# Reading an antibody interface with a thioesterase family protein

The target is a thioesterase family protein from an unclassified Amycolatopsis, possibly a single domain of it: MDLTRLTASGLGPVNLETTVRFRRELTEPADLVVSCTFLWEPGRKTWRVTQELNTGEGTLIAEVESVSGLLDLTRRRLVDDPAEQWRVNATHPELLGLPPLGADWPRA

The starting binder is an antibody Fv: VH: EVQLQQSGTVLARPGTSVKMSCKASGYTFRLSELHWVKQRPGQGLEWIGSILPFNGRINYKQKFKGKAKLTAVTSASTAYMEVNSLTNEDSAVYYCTRTLGHTILYYWGQGTLVTVSA VL: DIQMTQTTSSLSASLGDRVTIGCRASQDISFILNWYQQKPDGAVRLLIYYASILRSGVPSRFSGSGSGTHFSLTISNLEQEDIGTYFCHQKNYYSSTFGSGTKLEIK

Structure prediction before any mutation:
Amino acid sequence: MDLTRLTASGLGPVNLETTVRFRRELTEPADLVVSCTFLWEPGRKTWRVTQELNTGEGTLIAEVESVSGLLDLTRRRLVDDPAEQWRVNATHPELLGLPPLGADWPRA
Amino acid sequence: EVQLQQSGTVLARPGTSVKMSCKASGYTFRLSELHWVKQRPGQGLEWIGSILPFNGRINYKQKFKGKAKLTAVTSASTAYMEVNSLTNEDSAVYYCTRTLGHTILYYWGQGTLVTVSA
Amino acid sequence: DIQMTQTTSSLSASLGDRVTIGCRASQDISFILNWYQQKPDGAVRLLIYYASILRSGVPSRFSGSGSGTHFSLTISNLEQEDIGTYFCHQKNYYSSTFGSGTKLEIK
Repeated sequence: MDLTRLTASGLGPVNLETTVRFRRELTEPADLVVSCTFLWEPGRKTWRVTQELNTGEGTLIAEVESVSGLLDLTRRRLVDDPAEQWRVNATHPELLGLPPLGADWPRA
Repeated sequence: EVQLQQSGTVLARPGTSVKMSCKASGYTFRLSELHWVKQRPGQGLEWIGSILPFNGRINYKQKFKGKAKLTAVTSASTAYMEVNSLTNEDSAVYYCTRTLGHTILYYWGQGTLVTVSA
Repeated sequence: DIQMTQTTSSLSASLGDRVTIGCRASQDISFILNWYQQKPDGAVRLLIYYASILRSGVPSRFSGSGSGTHFSLTISNLEQEDIGTYFCHQKNYYSSTFGSGTKLEIK
């Protein structure tokens, strides 16, 4: 993810809501796998991010659900189409679950 | 632990349909993509499509549009794939798999064998 | 559509050997490449993601390298349990593509 290109464009991501659910206590040191899934809905000014914290064996330790927006730093308003701004500015849109710039946007 | 349990072996006749299931456990079902992969005997792995239960978004590989139908029942933590108009070319093992993020097929089911014979 | 090419369809090697399996993408996919192992019984598991990161629980004798269009999987000190078929894989928004696979046999 390339925050430098977003900030050069006058845009900043902001968290608006975060929910954390702890599923299991870790009682000893363990290697952890952190996942990040982006959930986009066309026409919304926000997107969702879900994160899972798992052990290497696949035991879910914690879940984080966040609602985020993309702030126009000059106007102090959320942009209307944050997914498109990320497509323009991300080095690897596929890591965000987005199609590359210039590709057709699949409809539900 | 995250697990994907697939439905059992199917023997089917040409021209019929089969609906197979993938029951998920150990994570919040609606929040991760589920993918389906086909493997014919002696062949490699071929991606069929995906479903995101959160919003019902479905992507298909072009050759499987109209051939495969993906659904999910969130209350049962179960995804389904129906393959219609079966021919011998549909005889395969079908895997369900869950992503880590968007690019990695991290967790795999054990596969469902479908055999189509006249 | 991105094509993934594994030129070697099968390999035969001895226990303790070092083997390398290649994979080529038809266009630049950066580091976003996965390796899967399919055991003879059909079970499939992820070995490596992001070209070089081992899944937890995968033995350190497995390693991955490469970026862009050329990638490799290396198994050092080959063991009997390493028998199987190895697939490279890429995924983006539109498609998910596997290489044709490289079957590894131990003589």

Binder residues are labelled HC (heavy chain) or LC (light chain), and unlabelled residues belong to the target. Numbering is sequential along each chain and follows no antibody scheme.

The site has two parts. The heavy-chain loops cover a strand surface that includes S35 through L39, R48, T50, E52, E63 and E65. The light chain mainly meets a helix and loop stretch from H92 to P106, and CDR-H3 reaches both parts.

The structures here are computed, and every binding outcome is a prediction drawn from a modelled interface, with nothing measured. Each design is built on and compared with the parent, the best design up to that point.

## 1. LC S56N + LC Y94K

This pair is likely a setback for predicted binding. LC Y94 lies against P99, P100 and A103 and hydrogen-bonds to the D104 backbone, whereas lysine finds no lasting partner. LC N56 adds hydrogen bonds to the backbone of T55 and G56. Aromatic rings sit well on prolines, so losing the tyrosine is the more plausible cause, although neither substitution is tested alone. The starting binder remains the parent.

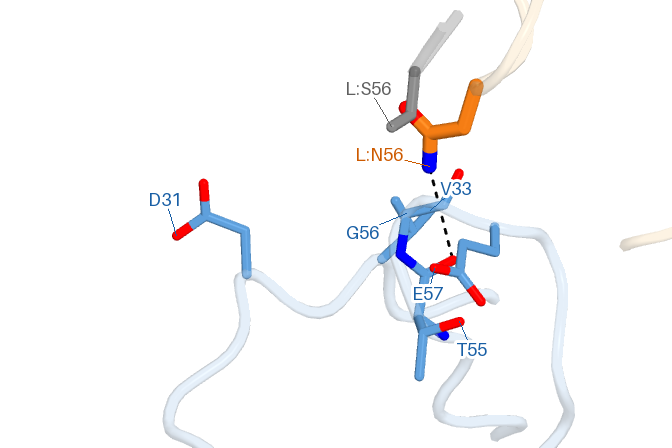
LC S56N is shown near T55, G56 and E57, with the old side chain gray, the new one orange and target residues blue. Throughout, dashed lines are the polar contacts of just the one model drawn; the text counts only contacts that most of the models share.

## 2. HC Y27I + HC H102Y + LC S56Y + LC N92Y

Applied to this binder, these substitutions are predicted to be highly detrimental to binding. In the parent, HC H102 nestles among T37, F38, L96 and G97, LC S56 meets G56, and the other two positions only graze the target. The new design cannot be placed reliably on the target, so there are no contacts to explain the loss. None of the substitutions is kept.

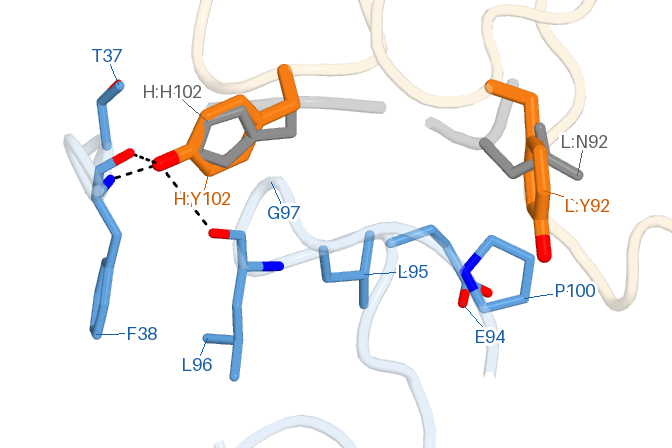
HC H102Y and LC N92Y are shown with T37, F38 and E94 through G97.

## 3. HC G101N + HC T103V

With this pair applied, binding is expected to be enhanced. HC G101 only skims the strand, while asparagine reaches the C36 backbone with a hydrogen bond. HC V103 keeps the threonine's contacts with E94 and L95, but trades a hydroxyl for a methyl group, which may suit the leucine better. Either substitution could be responsible, and both pass into the new parent.

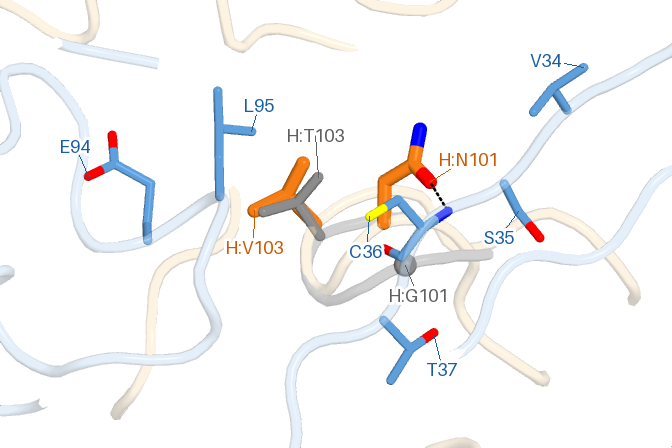
HC G101N and HC T103V are shown with S35, C36, T37, E94 and L95.

## 4. HC N101R + LC S56M

For this design, the computed result is a loss in binding relative to the parent. The hydrogen bond from HC N101 to the C36 backbone gives way to one from arginine to the V34 backbone. LC M56 loses the serine's hydrogen bond to D31 but spreads over D31, L32, V33 and G56. Broader contact brings no benefit here, and the cause of the loss is unclear. The parent stands.

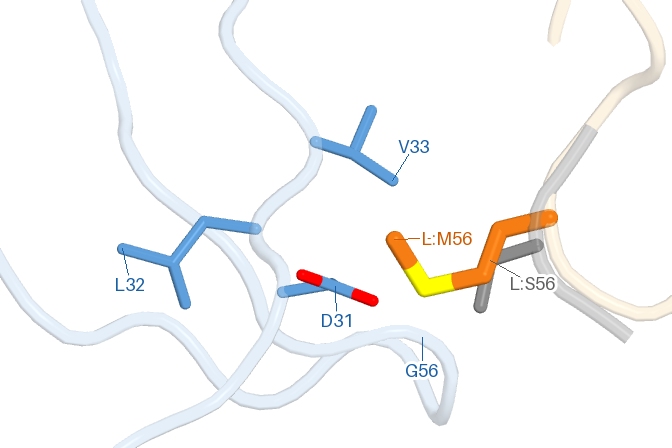
LC S56M is shown beside D31, L32, V33 and G56.

## 5. HC R57L + HC V103Y

This combination is likely a large setback for modelled binding. HC L57 keeps the arginine's contact with P106 and adds R107. HC Y103 still touches E94 and hydrogen-bonds to its backbone, but loses the valine's contact with L95. The ring may be too bulky to settle there, though the other substitution could also contribute. Both are dropped.

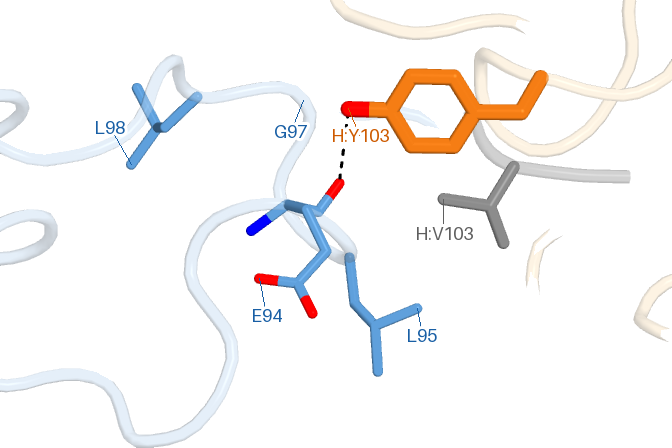
HC V103Y is shown with E94, L95, G97 and L98.

## 6. HC L31F

Applied to the parent, HC L31F is predicted to be beneficial for binding. Leucine touches L39 and T50, and phenylalanine keeps both while extending to R48 and E65. The gain belongs to this one substitution, probably because a broad, flat ring covers more of the strand surface, including the carbon stems of its charged residues. This design becomes the parent.

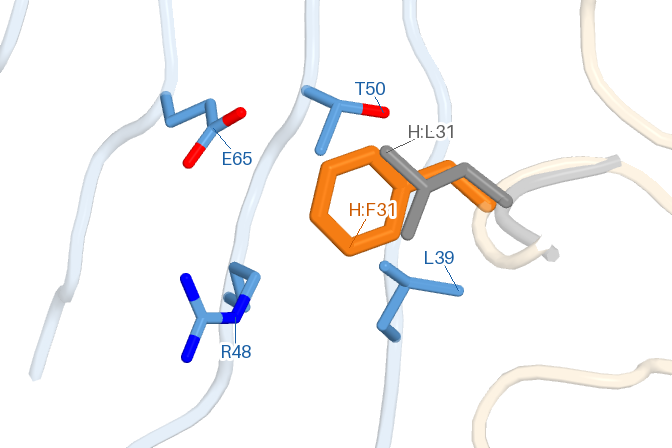
HC L31F is shown against L39, R48, T50 and E65.

## 7. HC Y27I + HC H102N

With these substitutions applied, predicted binding is roughly maintained. HC I27, like the tyrosine, makes only glancing contact. HC N102 preserves the histidine's neighbours and its hydrogen bond to the F38 backbone, and also touches L95. An amide can apparently stand in for the histidine ring. With no clear gain, the parent is unchanged.

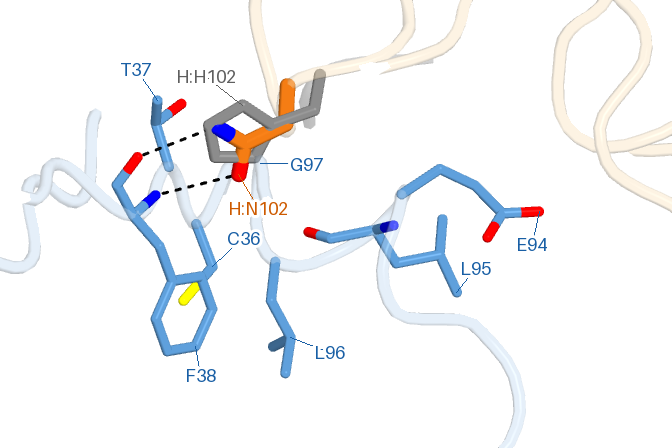
HC H102N is shown with T37, F38, L95, L96 and G97.

## 8. HC Y27I + HC L100R + HC H102N + LC I53T

Here the computed result is a gain in binding over the parent. HC L100 rests only on S35. Arginine keeps that contact, forms a salt bridge with E52 and hydrogen-bonds to N54. HC I27 now settles against E52 and L60, HC N102 behaves as in design 7, and LC position 53 has no stable contact before or after.

Only HC L100R and LC I53T separate this design from design 7. The arginine is the likelier contributor, since it joins HC R98 in pairing with the acidic E52, but it is not tested alone. All four substitutions are carried forward.

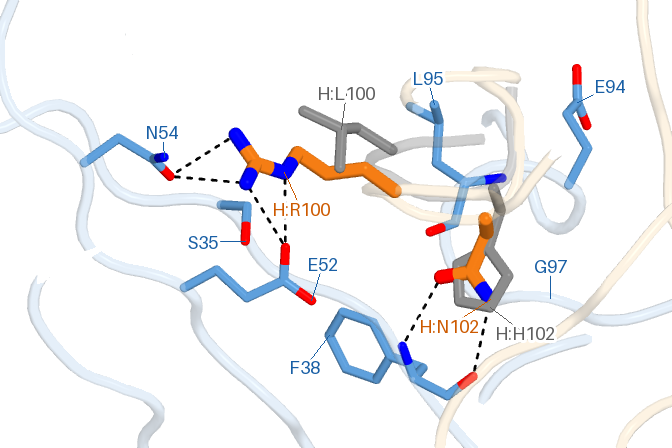
HC H102N and HC L100R are shown with S35, F38, E52, N54 and L95.

## 9. HC F54L + HC N102A + HC Y107N + LC Y93W

This set is likely a major setback for predicted binding. HC F54 spans L39, W40, E41 and R48, whereas leucine reaches only E41. HC A102 touches only L95 and loses the hydrogen bond to F38. HC N107 gives up faint contacts with E52 and N54, and LC W93 meets the same residues as the tyrosine. The shrunken contacts at HC positions 54 and 102 are the main suspects. The parent is retained.

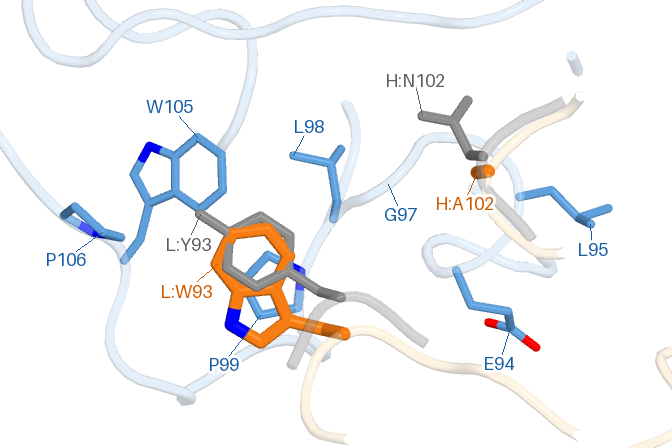
LC Y93W and HC N102A are shown with L95, G97, L98, P99 and W105.

## 10. HC I27Y + HC F31L + HC R100L + HC N102Q

Applied together, these substitutions are predicted to be strongly detrimental to binding. Three restore starting residues: HC Y27 only brushes E52 and L60, HC L31 no longer reaches E65, and HC L100 forfeits the E52 salt bridge and the N54 hydrogen bond. HC Q102 hydrogen-bonds to the backbone of C36, F38 and L95, but loses close packing with F38 and L96. Undoing earlier gains plausibly explains the drop, leaving glutamine's own effect unknown. Nothing is kept.

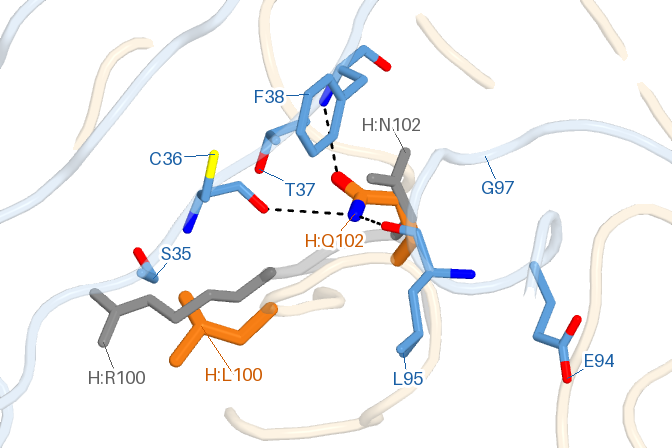
HC N102Q and HC R100L are shown with S35 through F38, L95 and G97.

## 11. HC G26N + HC L52F + HC F54L + LC S30H

With this set applied, binding is expected to be greatly reduced. HC N26 stays at the margin, and HC F52 touches L39 just as leucine does. HC L54 keeps only L39 from the ring's broad footprint, while LC H30 replaces a hydrogen bond to H92 with simple packing. Both designs containing HC F54L fare badly, which suggests that the ring matters, though other substitutions accompany it each time. The parent stays.

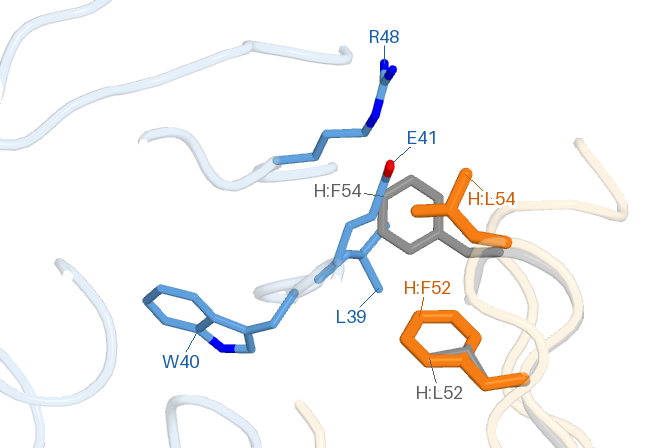
HC F54L and HC L52F are shown beside L39, W40, E41 and R48.

## 12. HC I27L + HC N102D

The modelled result for this pair is a loss in binding relative to the parent. HC L27 lacks the isoleucine's close fit with E52 and L60. HC D102 retains the hydrogen bond to the F38 backbone but loses packing with F38 and L96. A negative charge may be costly among these largely nonpolar neighbours, and the altered branching at HC position 27 may also hurt. Neither substitution is adopted.

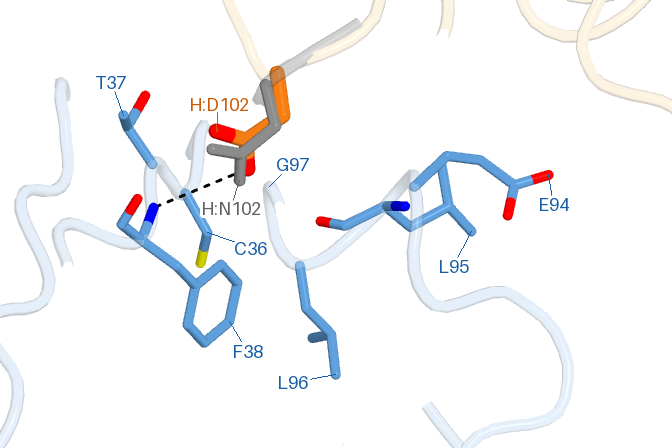
HC N102D is shown with T37, F38, L95, L96 and G97.

## 13. HC V103H

HC V103H is likely a setback for computed binding. Like tyrosine in design 5, histidine gains a hydrogen bond to the E94 backbone and loses contact with L95. Neighbouring HC N102 also lets go of L95 and L96. This single substitution supports the inference that a compact side chain against L95 is worth more than the added hydrogen bond. The parent keeps its valine.

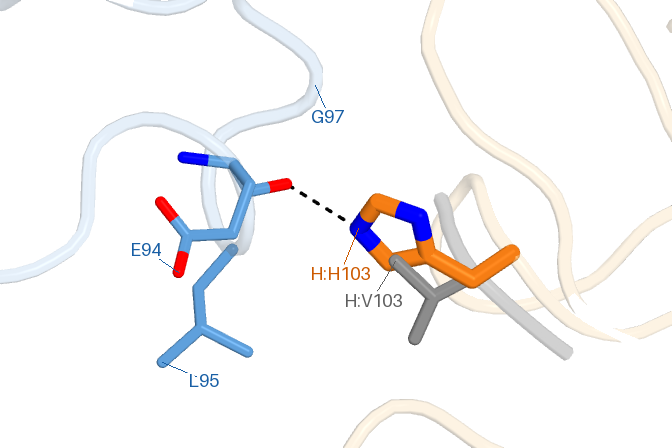
HC V103H is shown next to E94, L95 and G97.

## 14. HC F31Y

Applied to the parent, HC F31Y is predicted to be neutral for binding. Tyrosine keeps the ring's contacts with L39, T50 and E65, and adds hydrogen bonds to R48 and E65. These may only repay the cost of taking the polar groups away from water. Phenylalanine is retained.

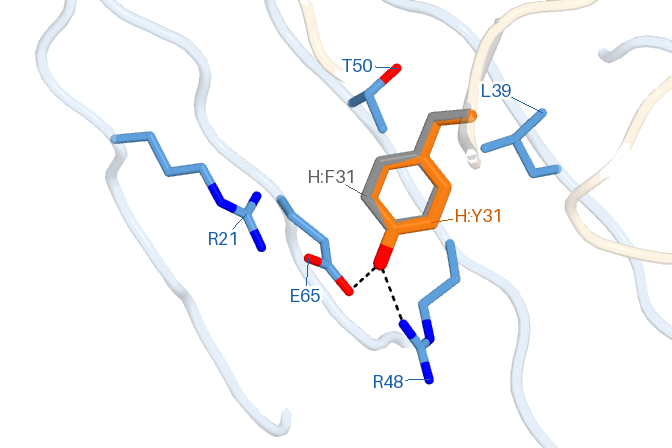
HC F31Y is shown with L39, R48, T50 and E65.

## 15. HC N101G

For this reversion, the result is parity with the parent in predicted binding. Glycine loses the asparagine's contact with S35 and its hydrogen bond to C36, but its backbone still bonds to T37. HC R100 gains hydrogen bonds to the backbone of V33 and E52, which may compensate. This hints that HC T103V drives the gain in design 3, although the surrounding residues now differ. The parent is unchanged.

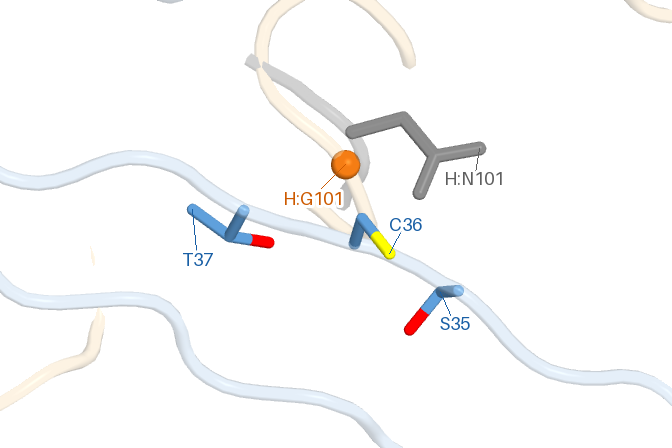
HC N101G is shown alongside S35, C36 and T37.

## The final design and what this target wants

Design 8 is the best overall: VH: EVQLQQSGTVLARPGTSVKMSCKASGITFRFSELHWVKQRPGQGLEWIGSILPFNGRINYKQKFKGKAKLTAVTSASTAYMEVNSLTNEDSAVYYCTRTRNNVILYYWGQGTLVTVSA VL: DIQMTQTTSSLSASLGDRVTIGCRASQDISFILNWYQQKPDGAVRLLIYYASTLRSGVPSRFSGSGSGTHFSLTISNLEQEDIGTYFCHQKNYYSSTFGSGTKLEIK

It carries HC Y27I + HC L31F + HC L100R + HC G101N + HC H102N + HC T103V + LC I53T. Its interface is modelled with confidence, and it is predicted to bind far better than the starting binder.

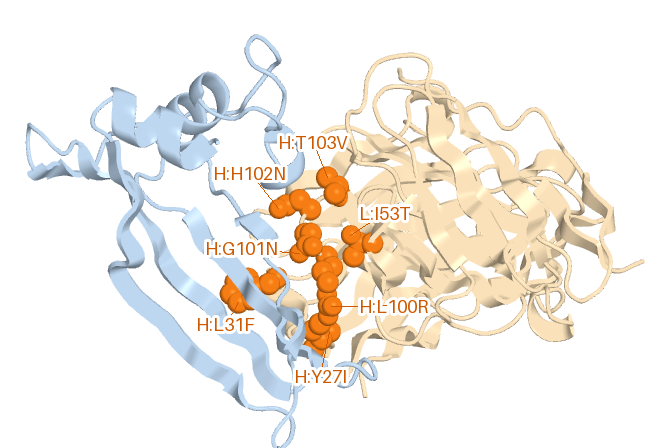
The whole final complex shows the target in pale blue, the binder in pale orange and the side chains that differ from the start as orange spheres.

On the strand surface, the predictions favor aromatic rings around L39. The evidence is clearest at HC position 31, where phenylalanine beats leucine and tyrosine does about as well as phenylalanine. Combined substitutions also support keeping HC F54, placing HC R100 beside the acidic E52, and fitting HC I27 against E52 and L60.

Where strand meets helix, the predictions favor asparagine or histidine at HC position 102, hydrogen-bonded to the F38 backbone, and a compact side chain such as valine at HC position 103, against L95. HC position 101 accepts asparagine or glycine. Along the proline-rich loop, the favored designs keep the rings of LC Y93 and LC Y94.

The predictions argue against bulky rings at HC position 103. Less directly, they discourage leucine at HC position 54, lysine at LC position 94, and alanine, aspartate or tyrosine at HC position 102. Across this site, they favor preserving close packing over simply adding hydrogen bonds.